# Mutations in a minibinder designed against a Lysobacter phospholipase A2

The starting design was a 92-residue minibinder that lay across helices and loops of phospholipase A2 from Lysobacter sp. cf310. All structures, and the direction of every change in binding, came from computation and were not checked by experiment.

Target sequence: MCEALRQDVPEGCNVNAPPPVTMNGCGSAGTAGLVPDHLLAPHYVVYGPSTGTVDHTALVVAPFGAVFTSACNAHDACYGHWGADKATCDNSLRNDMVNGANSLIPSSELPRYSTYIQQQANWYSQGLQNPIVESFASNAAYQSAQKQGQCRAYRNLIDQYCN

Starting binder sequence: MSEEELEELKEKIAEILSRVLGIPLDMAKVLFNVYADSFGLNFSMRHKGKQASVRIKEYSPEKNAEGIKEVLEKLGLPEEKIKKIAEEVKKL

Predicted starting complex, target first:
Amino acid sequence: MCEALRQDVPEGCNVNAPPPVTMNGCGSAGTAGLVPDHLLAPHYVVYGPSTGTVDHTALVVAPFGAVFTSACNAHDACYGHWGADKATCDNSLRNDMVNGANSLIPSSELPRYSTYIQQQANWYSQGLQNPIVESFASNAAYQSAQKQGQCRAYRNLIDQYCN
Amino acid sequence: MSEEELEELKEKIAEILSRVLGIPLDMAKVLFNVYADSFGLNFSMRHKGKQASVRIKEYSPEKNAEGIKEVLEKLGLPEEKIKKIAEEVKKL
């Protein structure tokens, strides 16, 4: 068992120092601005009625900080858990984003923001499951994370059967 | 297909692999995965340094058995074991 496990280790997997679970918030380092960790809402929702020439419908940063970071970290970890189902991970992201924002935003503010919380959660979750995004990006991200997760799982098997 | 159904399918196939291939269940679970995306159900397996994957568009006992059979053929398993695994998957 032990020798067979050591010989079967996936190519590129250093079982003695397997990669840690990746947790980079909602975007990768190069795309963090495209899928921000903070809530976006229309200017009129955040600032109220405005005077002047400001586009009242433009999305701006709501004043609650990075309310989605925990949900996005959980999604990254889900992709990195060997055997996790991609669609399950992507659907859990929606629910986790809503729950995370609801827990971090004052309850008195939630009625004003709830629509935009749900819209952004749906956008991220459905975006990851869009066939075009899957073909060019999110399947590759999932497979890469799964490969790292399998390496960690092989480390655990070696610990169990070789020691 | 529901999250529960997929997890059950994955566990059941891993149990069949463990028994027919004579490997521990926890090892079979590391070698084998099933996941869903917008293109269908994806079967993936590793065996003796080889990796293979197959996508099926529709889920059914018959289609699942066909997908598993194709994965195992790509991995070069003995035909007698492939047939046994596929027949058991078809009964799920």

The binder's second helix rested against a largely hydrophobic target patch comprising Met1, Ala153, Tyr154, Leu157 and Tyr161. Its first strand ran past target Trp82 and Tyr142 and paired with the backbone of target Ala87. The first helix reached target Gly83, Asp85 and Thr88, while binder Arg46 formed a salt bridge with target Asp8. Each variant was made from, and compared with, the best design so far, termed the template.

## p.Val30Ala

The p.Val30Ala variant came out far behind in the prediction. Binder Val30, in the second helix, had packed against target Ala153, Tyr154 and Leu157, with backbone hydrogen bonds to Trp82 and Gln150. Alanine offered less hydrophobic surface, but the variant could not be placed reliably, leaving the cause uncertain.

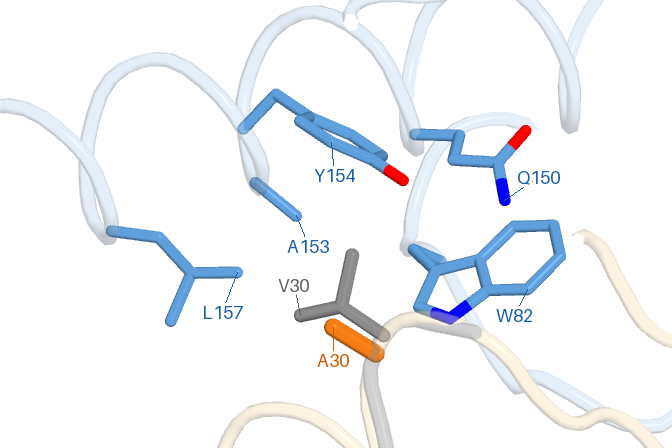
The p.Val30Ala variant on the template's pose, with the old side chain gray, the new one orange, and target Trp82, Gln150, Ala153, Tyr154 and Leu157 blue. Throughout, dashed lines are the polar contacts of just the one model drawn; the text goes by what most predictions agree on, which may be fewer bonds.

## p.Glu3Asp/p.Asp26Thr/p.Val30Lys/p.Gln51Phe

Together, p.Glu3Asp/p.Asp26Thr/p.Val30Lys/p.Gln51Phe were predicted to impair binding severely. Binder Glu3 had touched target Thr88, binder Asp26 had hydrogen-bonded to target Gln160 and Tyr161, and binder Gln51 had been peripheral. No dependable complex emerged. A charged lysine may have suited the hydrophobic patch poorly, but no mutation could be blamed individually.

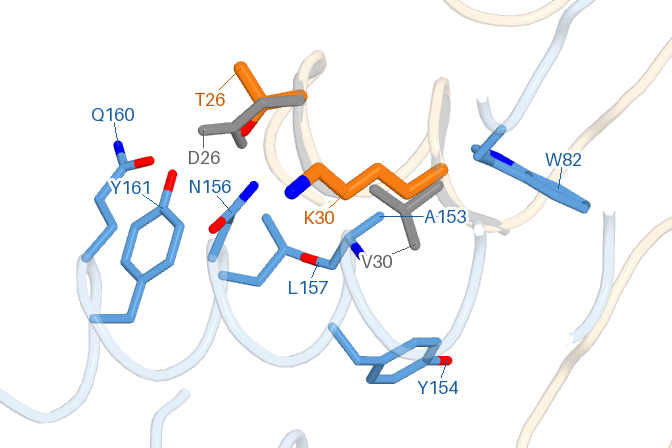
The p.Asp26Thr and p.Val30Lys mutations overlaid on the template's pose, near target Tyr154, Leu157, Gln160 and Tyr161.

## p.Arg55Asp

With p.Arg55Asp, the modelled interface deteriorated sharply. Binder Arg55, in the third strand, had only grazed target Asn139, and aspartate made no persistent contact. So small a loss did not explain the result, although added negative charge might have been unfavorable against this acidic target.

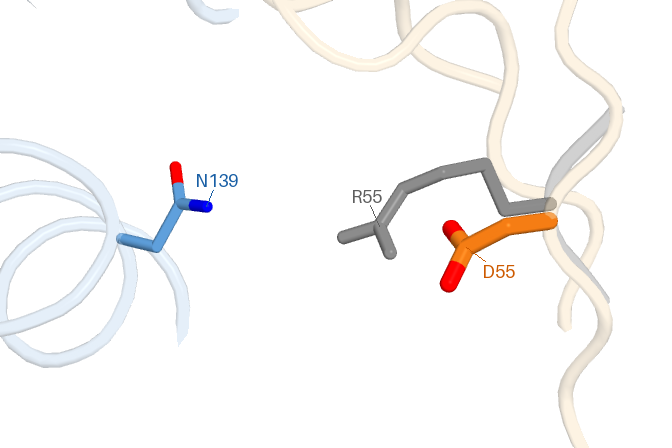
The p.Arg55Asp mutation beside target Asn139.

## p.Tyr35Met

The p.Tyr35Met variant greatly underperformed in silico. Binder Tyr35, in the first strand, had leaned on target Tyr142 and hydrogen-bonded to Gln143. Methionine lacked both ring and hydroxyl, but without a trustworthy placement the outcome could not be traced to either.

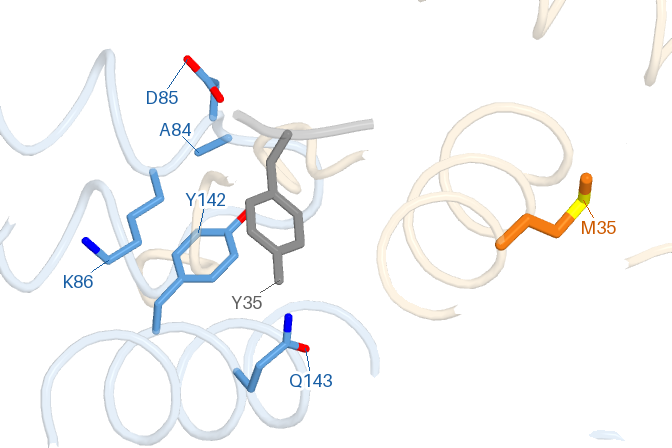
The p.Tyr35Met variant on the template's pose, with target Asp85, Lys86, Tyr142 and Gln143.

## p.Glu3Leu

The p.Glu3Leu mutation was predicted to be tolerated, without benefit, and the starting design remained the template. Leucine met target Thr88 from the first helix as glutamate had, suggesting that this contact needed no charge.

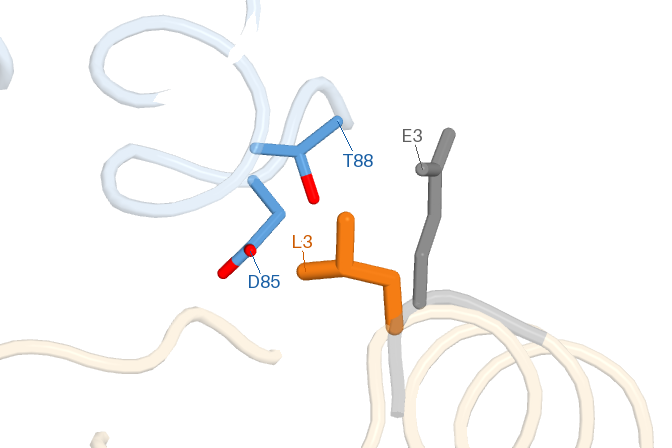
The p.Glu3Leu mutation near target Asp85 and Thr88.

## p.Leu31Lys

With p.Leu31Lys, the modelled interface improved, and this variant became the template. Binder Leu31, in the second helix, had merely brushed target Asp8, Gln150 and Tyr154. The longer, positively charged lysine formed a salt bridge with that aspartate, the likely source of the gain. Binder Met27 also acquired packing against target Tyr161.

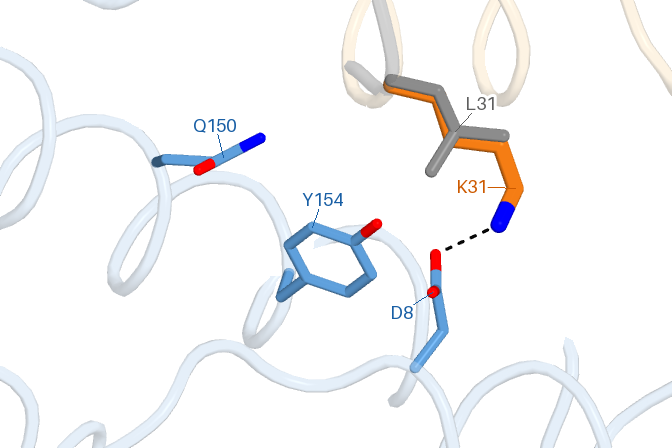
The p.Leu31Lys mutation with target Asp8, Gln150 and Tyr154.

## p.Lys29Glu/p.Asn33Glu/p.Asp37Glu/p.Gly49Asp

The combination p.Lys29Glu/p.Asn33Glu/p.Asp37Glu/p.Gly49Asp was predicted to be highly damaging. The original binder residues had hydrogen-bonded to target Trp82, Tyr142, Asn139 and Asp8, respectively, and the variant found no convincing orientation. Repulsion was plausible, since binder position 37 already lay near target Glu134 and position 49 brought a new acid toward target Asp8. Individual effects remained unresolved.

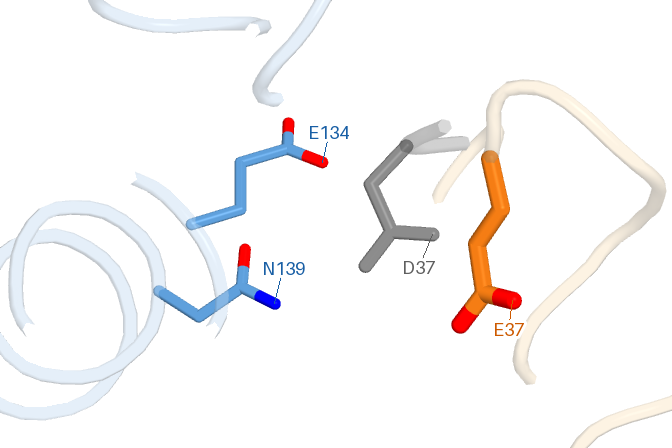
The p.Asp37Glu mutation overlaid on the template's pose, beside target Glu134 and Asn139.

## p.Asn33Met

The p.Asn33Met variant came out level in the prediction and was not retained. Binder Asn33, in the first strand, had contacted target Trp82 and Gly83 and hydrogen-bonded to Tyr142. Methionine instead packed against target Trp82, Tyr142 and Gln146, perhaps offsetting the lost bond with nonpolar contact.

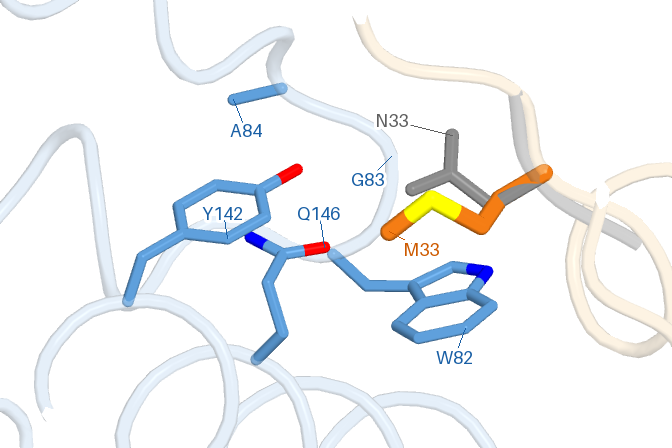
The p.Asn33Met mutation among target Trp82, Gly83, Tyr142 and Gln146.

## p.Asn33Pro

Introducing p.Asn33Pro was predicted to impair binding greatly. Proline still touched target Trp82 and Gly83, but the bond to Tyr142 disappeared and the binder shifted. Despite new contacts from the first strand, the first helix lost its hold on target Gly83, Asp85 and Thr88. Proline, with its constrained backbone and missing amide hydrogen, may have distorted the strand.

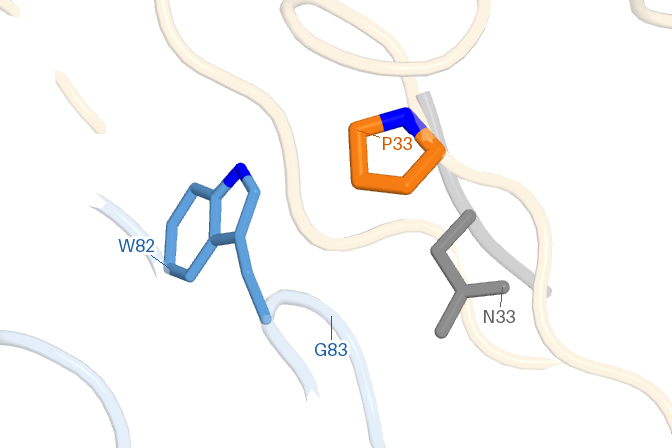
The p.Asn33Pro mutation near target Trp82 and Gly83, with the template superposed on the new pose.

## p.Tyr35Ser

The p.Tyr35Ser variant roughly matched the template in silico and was not adopted. Serine kept contact with target Tyr142 but gave up Asp85, Lys86 and Gln143, and binder Asn33 and Ala36 also lost hydrogen bonds. An aromatic ring thus appeared dispensable in this template, though the contacts did not explain why serine fared so differently from the earlier methionine.

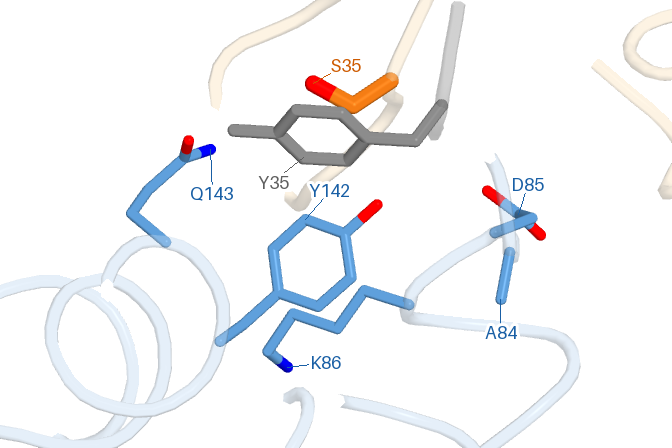
The p.Tyr35Ser mutation with target Asp85, Lys86, Tyr142 and Gln143.

## p.Lys29Gln

Predicted binding was essentially unchanged by p.Lys29Gln, so the template stood. This second-helix position bonded to target Trp82 through its backbone, which glutamine could do as readily as lysine. Binder Met27 lost contact with target Leu157 at no evident cost.

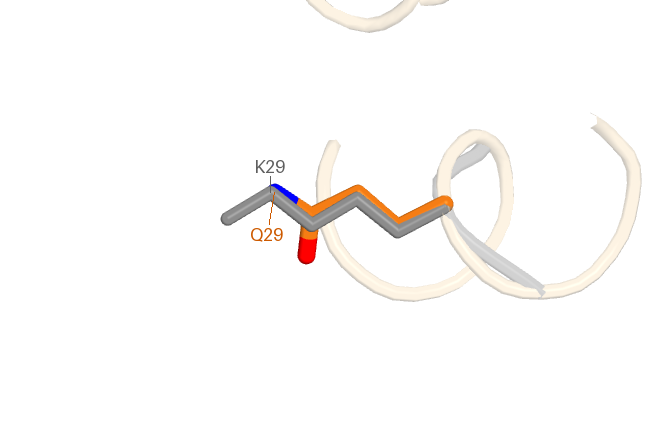
The p.Lys29Gln mutation, with no target residue near enough to be drawn.

## p.His47Leu

The p.His47Leu mutation was predicted to be neutral and was not carried forward. Both side chains only skimmed target Asp8 from the second strand, consistent with a marginal position. Small packing changes around target Tyr154 and Leu157 had no apparent net effect.

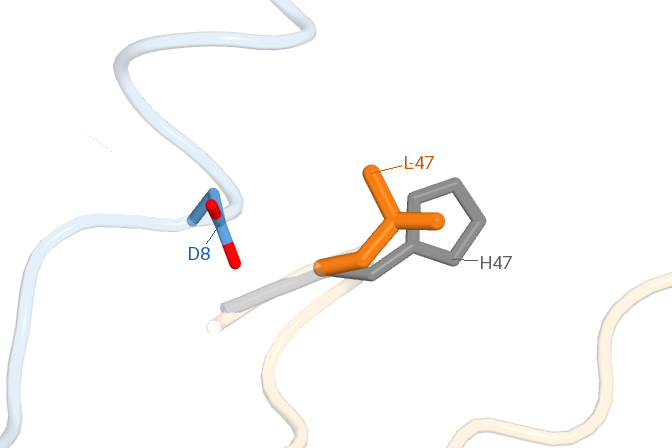
The p.His47Leu mutation beside target Asp8.

## p.Val30Ala on the Lys31 template

Applied to this template, p.Val30Ala came out ahead in the prediction and was carried forward. Alanine preserved the backbone bonds to target Trp82 and Gln150 and the packing against Leu157, while releasing Ala153 and Tyr154. Binder Lys31 gained a hydrogen bond to target Tyr154, which binder Arg46 no longer touched, and binder Asp26 gained contact with target Leu157.

Only p.Leu31Lys distinguished this variant from the earlier alanine variant, so the predicted effect depended on the neighboring residue. The smaller side chain may have let the helix settle in a way that lysine, unlike leucine, could exploit.

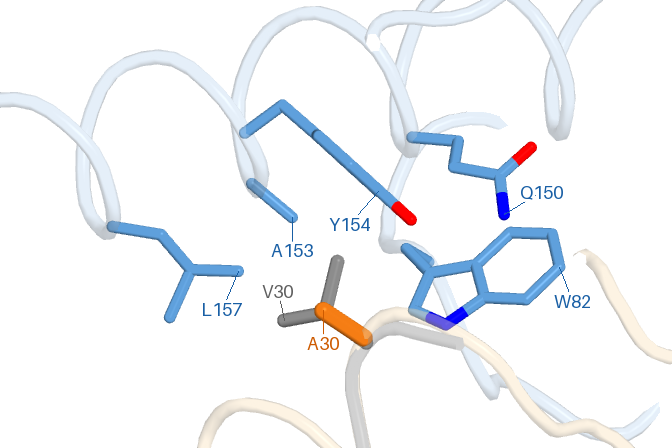
The p.Val30Ala mutation among target Trp82, Gln150, Ala153, Tyr154 and Leu157.

## p.Met27Tyr/p.Phe32Leu/p.Tyr35Trp/p.Ala36Thr

The p.Met27Tyr/p.Phe32Leu/p.Tyr35Trp/p.Ala36Thr variant outperformed the template in silico and replaced it. Binder Tyr27 kept methionine's contacts with target Met1, Leu5 and Leu157, exchanged Tyr161 for Tyr154, and hydrogen-bonded to Asp8. Its ring and hydroxyl seemed suited to a hydrophobic patch with an acidic rim. Binder Leu32, like phenylalanine, scarcely reached target Trp82.

Further along the first strand, binder Trp35 spread over target Lys86, Asn139, Tyr142 and Gln143, without tyrosine's hydrogen bond. Binder Thr36 retained its backbone bonds and added a side-chain bond to target Asp85, while binder Lys31 lost its bond to target Tyr154. The gain could not be assigned to any single mutation.

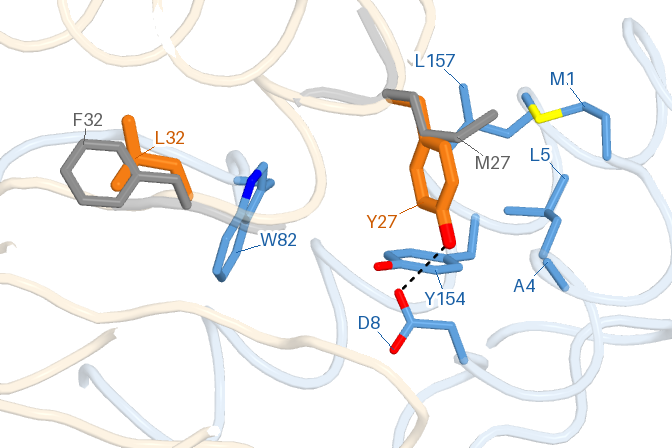
The p.Met27Tyr and p.Phe32Leu mutations with target Met1, Leu5, Asp8, Trp82, Tyr154 and Leu157.

## p.Asn33Asp

The modelled interface deteriorated markedly with p.Asn33Asp. Asparagine had hydrogen-bonded to target Tyr142 and Gln146, whereas aspartate engaged target His81 in a shifted complex that lacked the first helix's earlier contacts. Because methionine had been tolerated, the new charge was a likelier cause than the lost bonds alone.

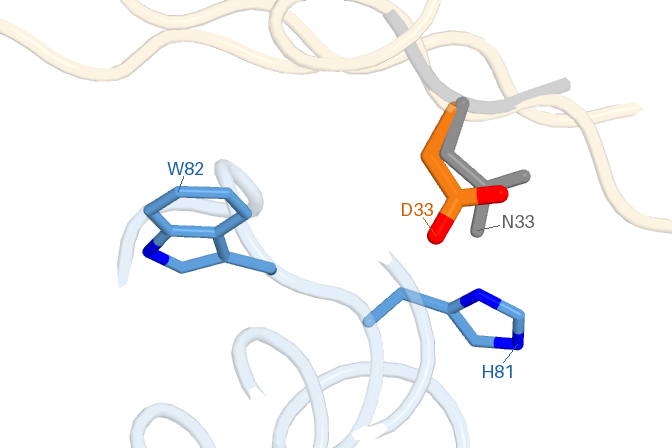
The p.Asn33Asp mutation near target His81 and Trp82, with the template superposed on the new pose.

## Accumulated mutations and target preferences

The best design carried p.Met27Tyr/p.Val30Ala/p.Leu31Lys/p.Phe32Leu/p.Tyr35Trp/p.Ala36Thr. It came out far ahead of the starting design in the prediction, with a confidently modelled interface.

Final binder sequence: MSEEELEELKEKIAEILSRVLGIPLDYAKAKLNVWTDSFGLNFSMRHKGKQASVRIKEYSPEKNAEGIKEVLEKLGLPEEKIKKIAEEVKKL

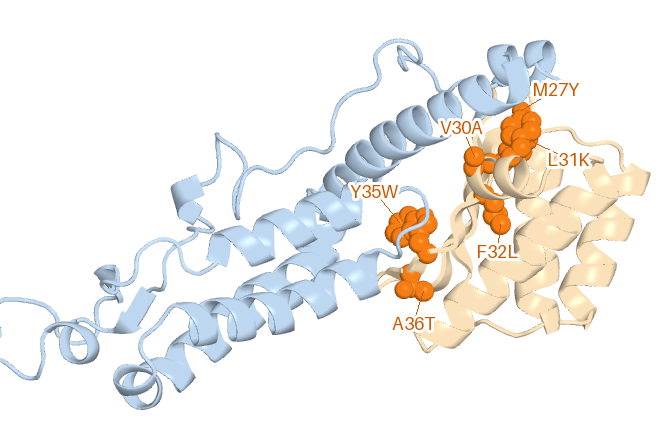
The whole final complex, with the target pale blue, the binder pale orange and the mutated side chains as orange spheres.

The predictions favored positive charge facing target Asp8, supplied by binder Lys31 and Arg46, and a small residue at binder position 30 once Lys31 was present. As a group with Leu32, they also favored binder Tyr27 on the hydrophobic patch, the broad Trp35 against target Tyr142, and the hydroxyl of binder Thr36 beside target Asp85. Binder position 33 suited uncharged asparagine or methionine, while positions 3, 29 and 47 accepted the single substitutions tried.

The predictions disfavored proline or aspartate at binder position 33, aspartate at 55, clustered acidic substitutions and, in the starting background, alanine at 30 or methionine at 35.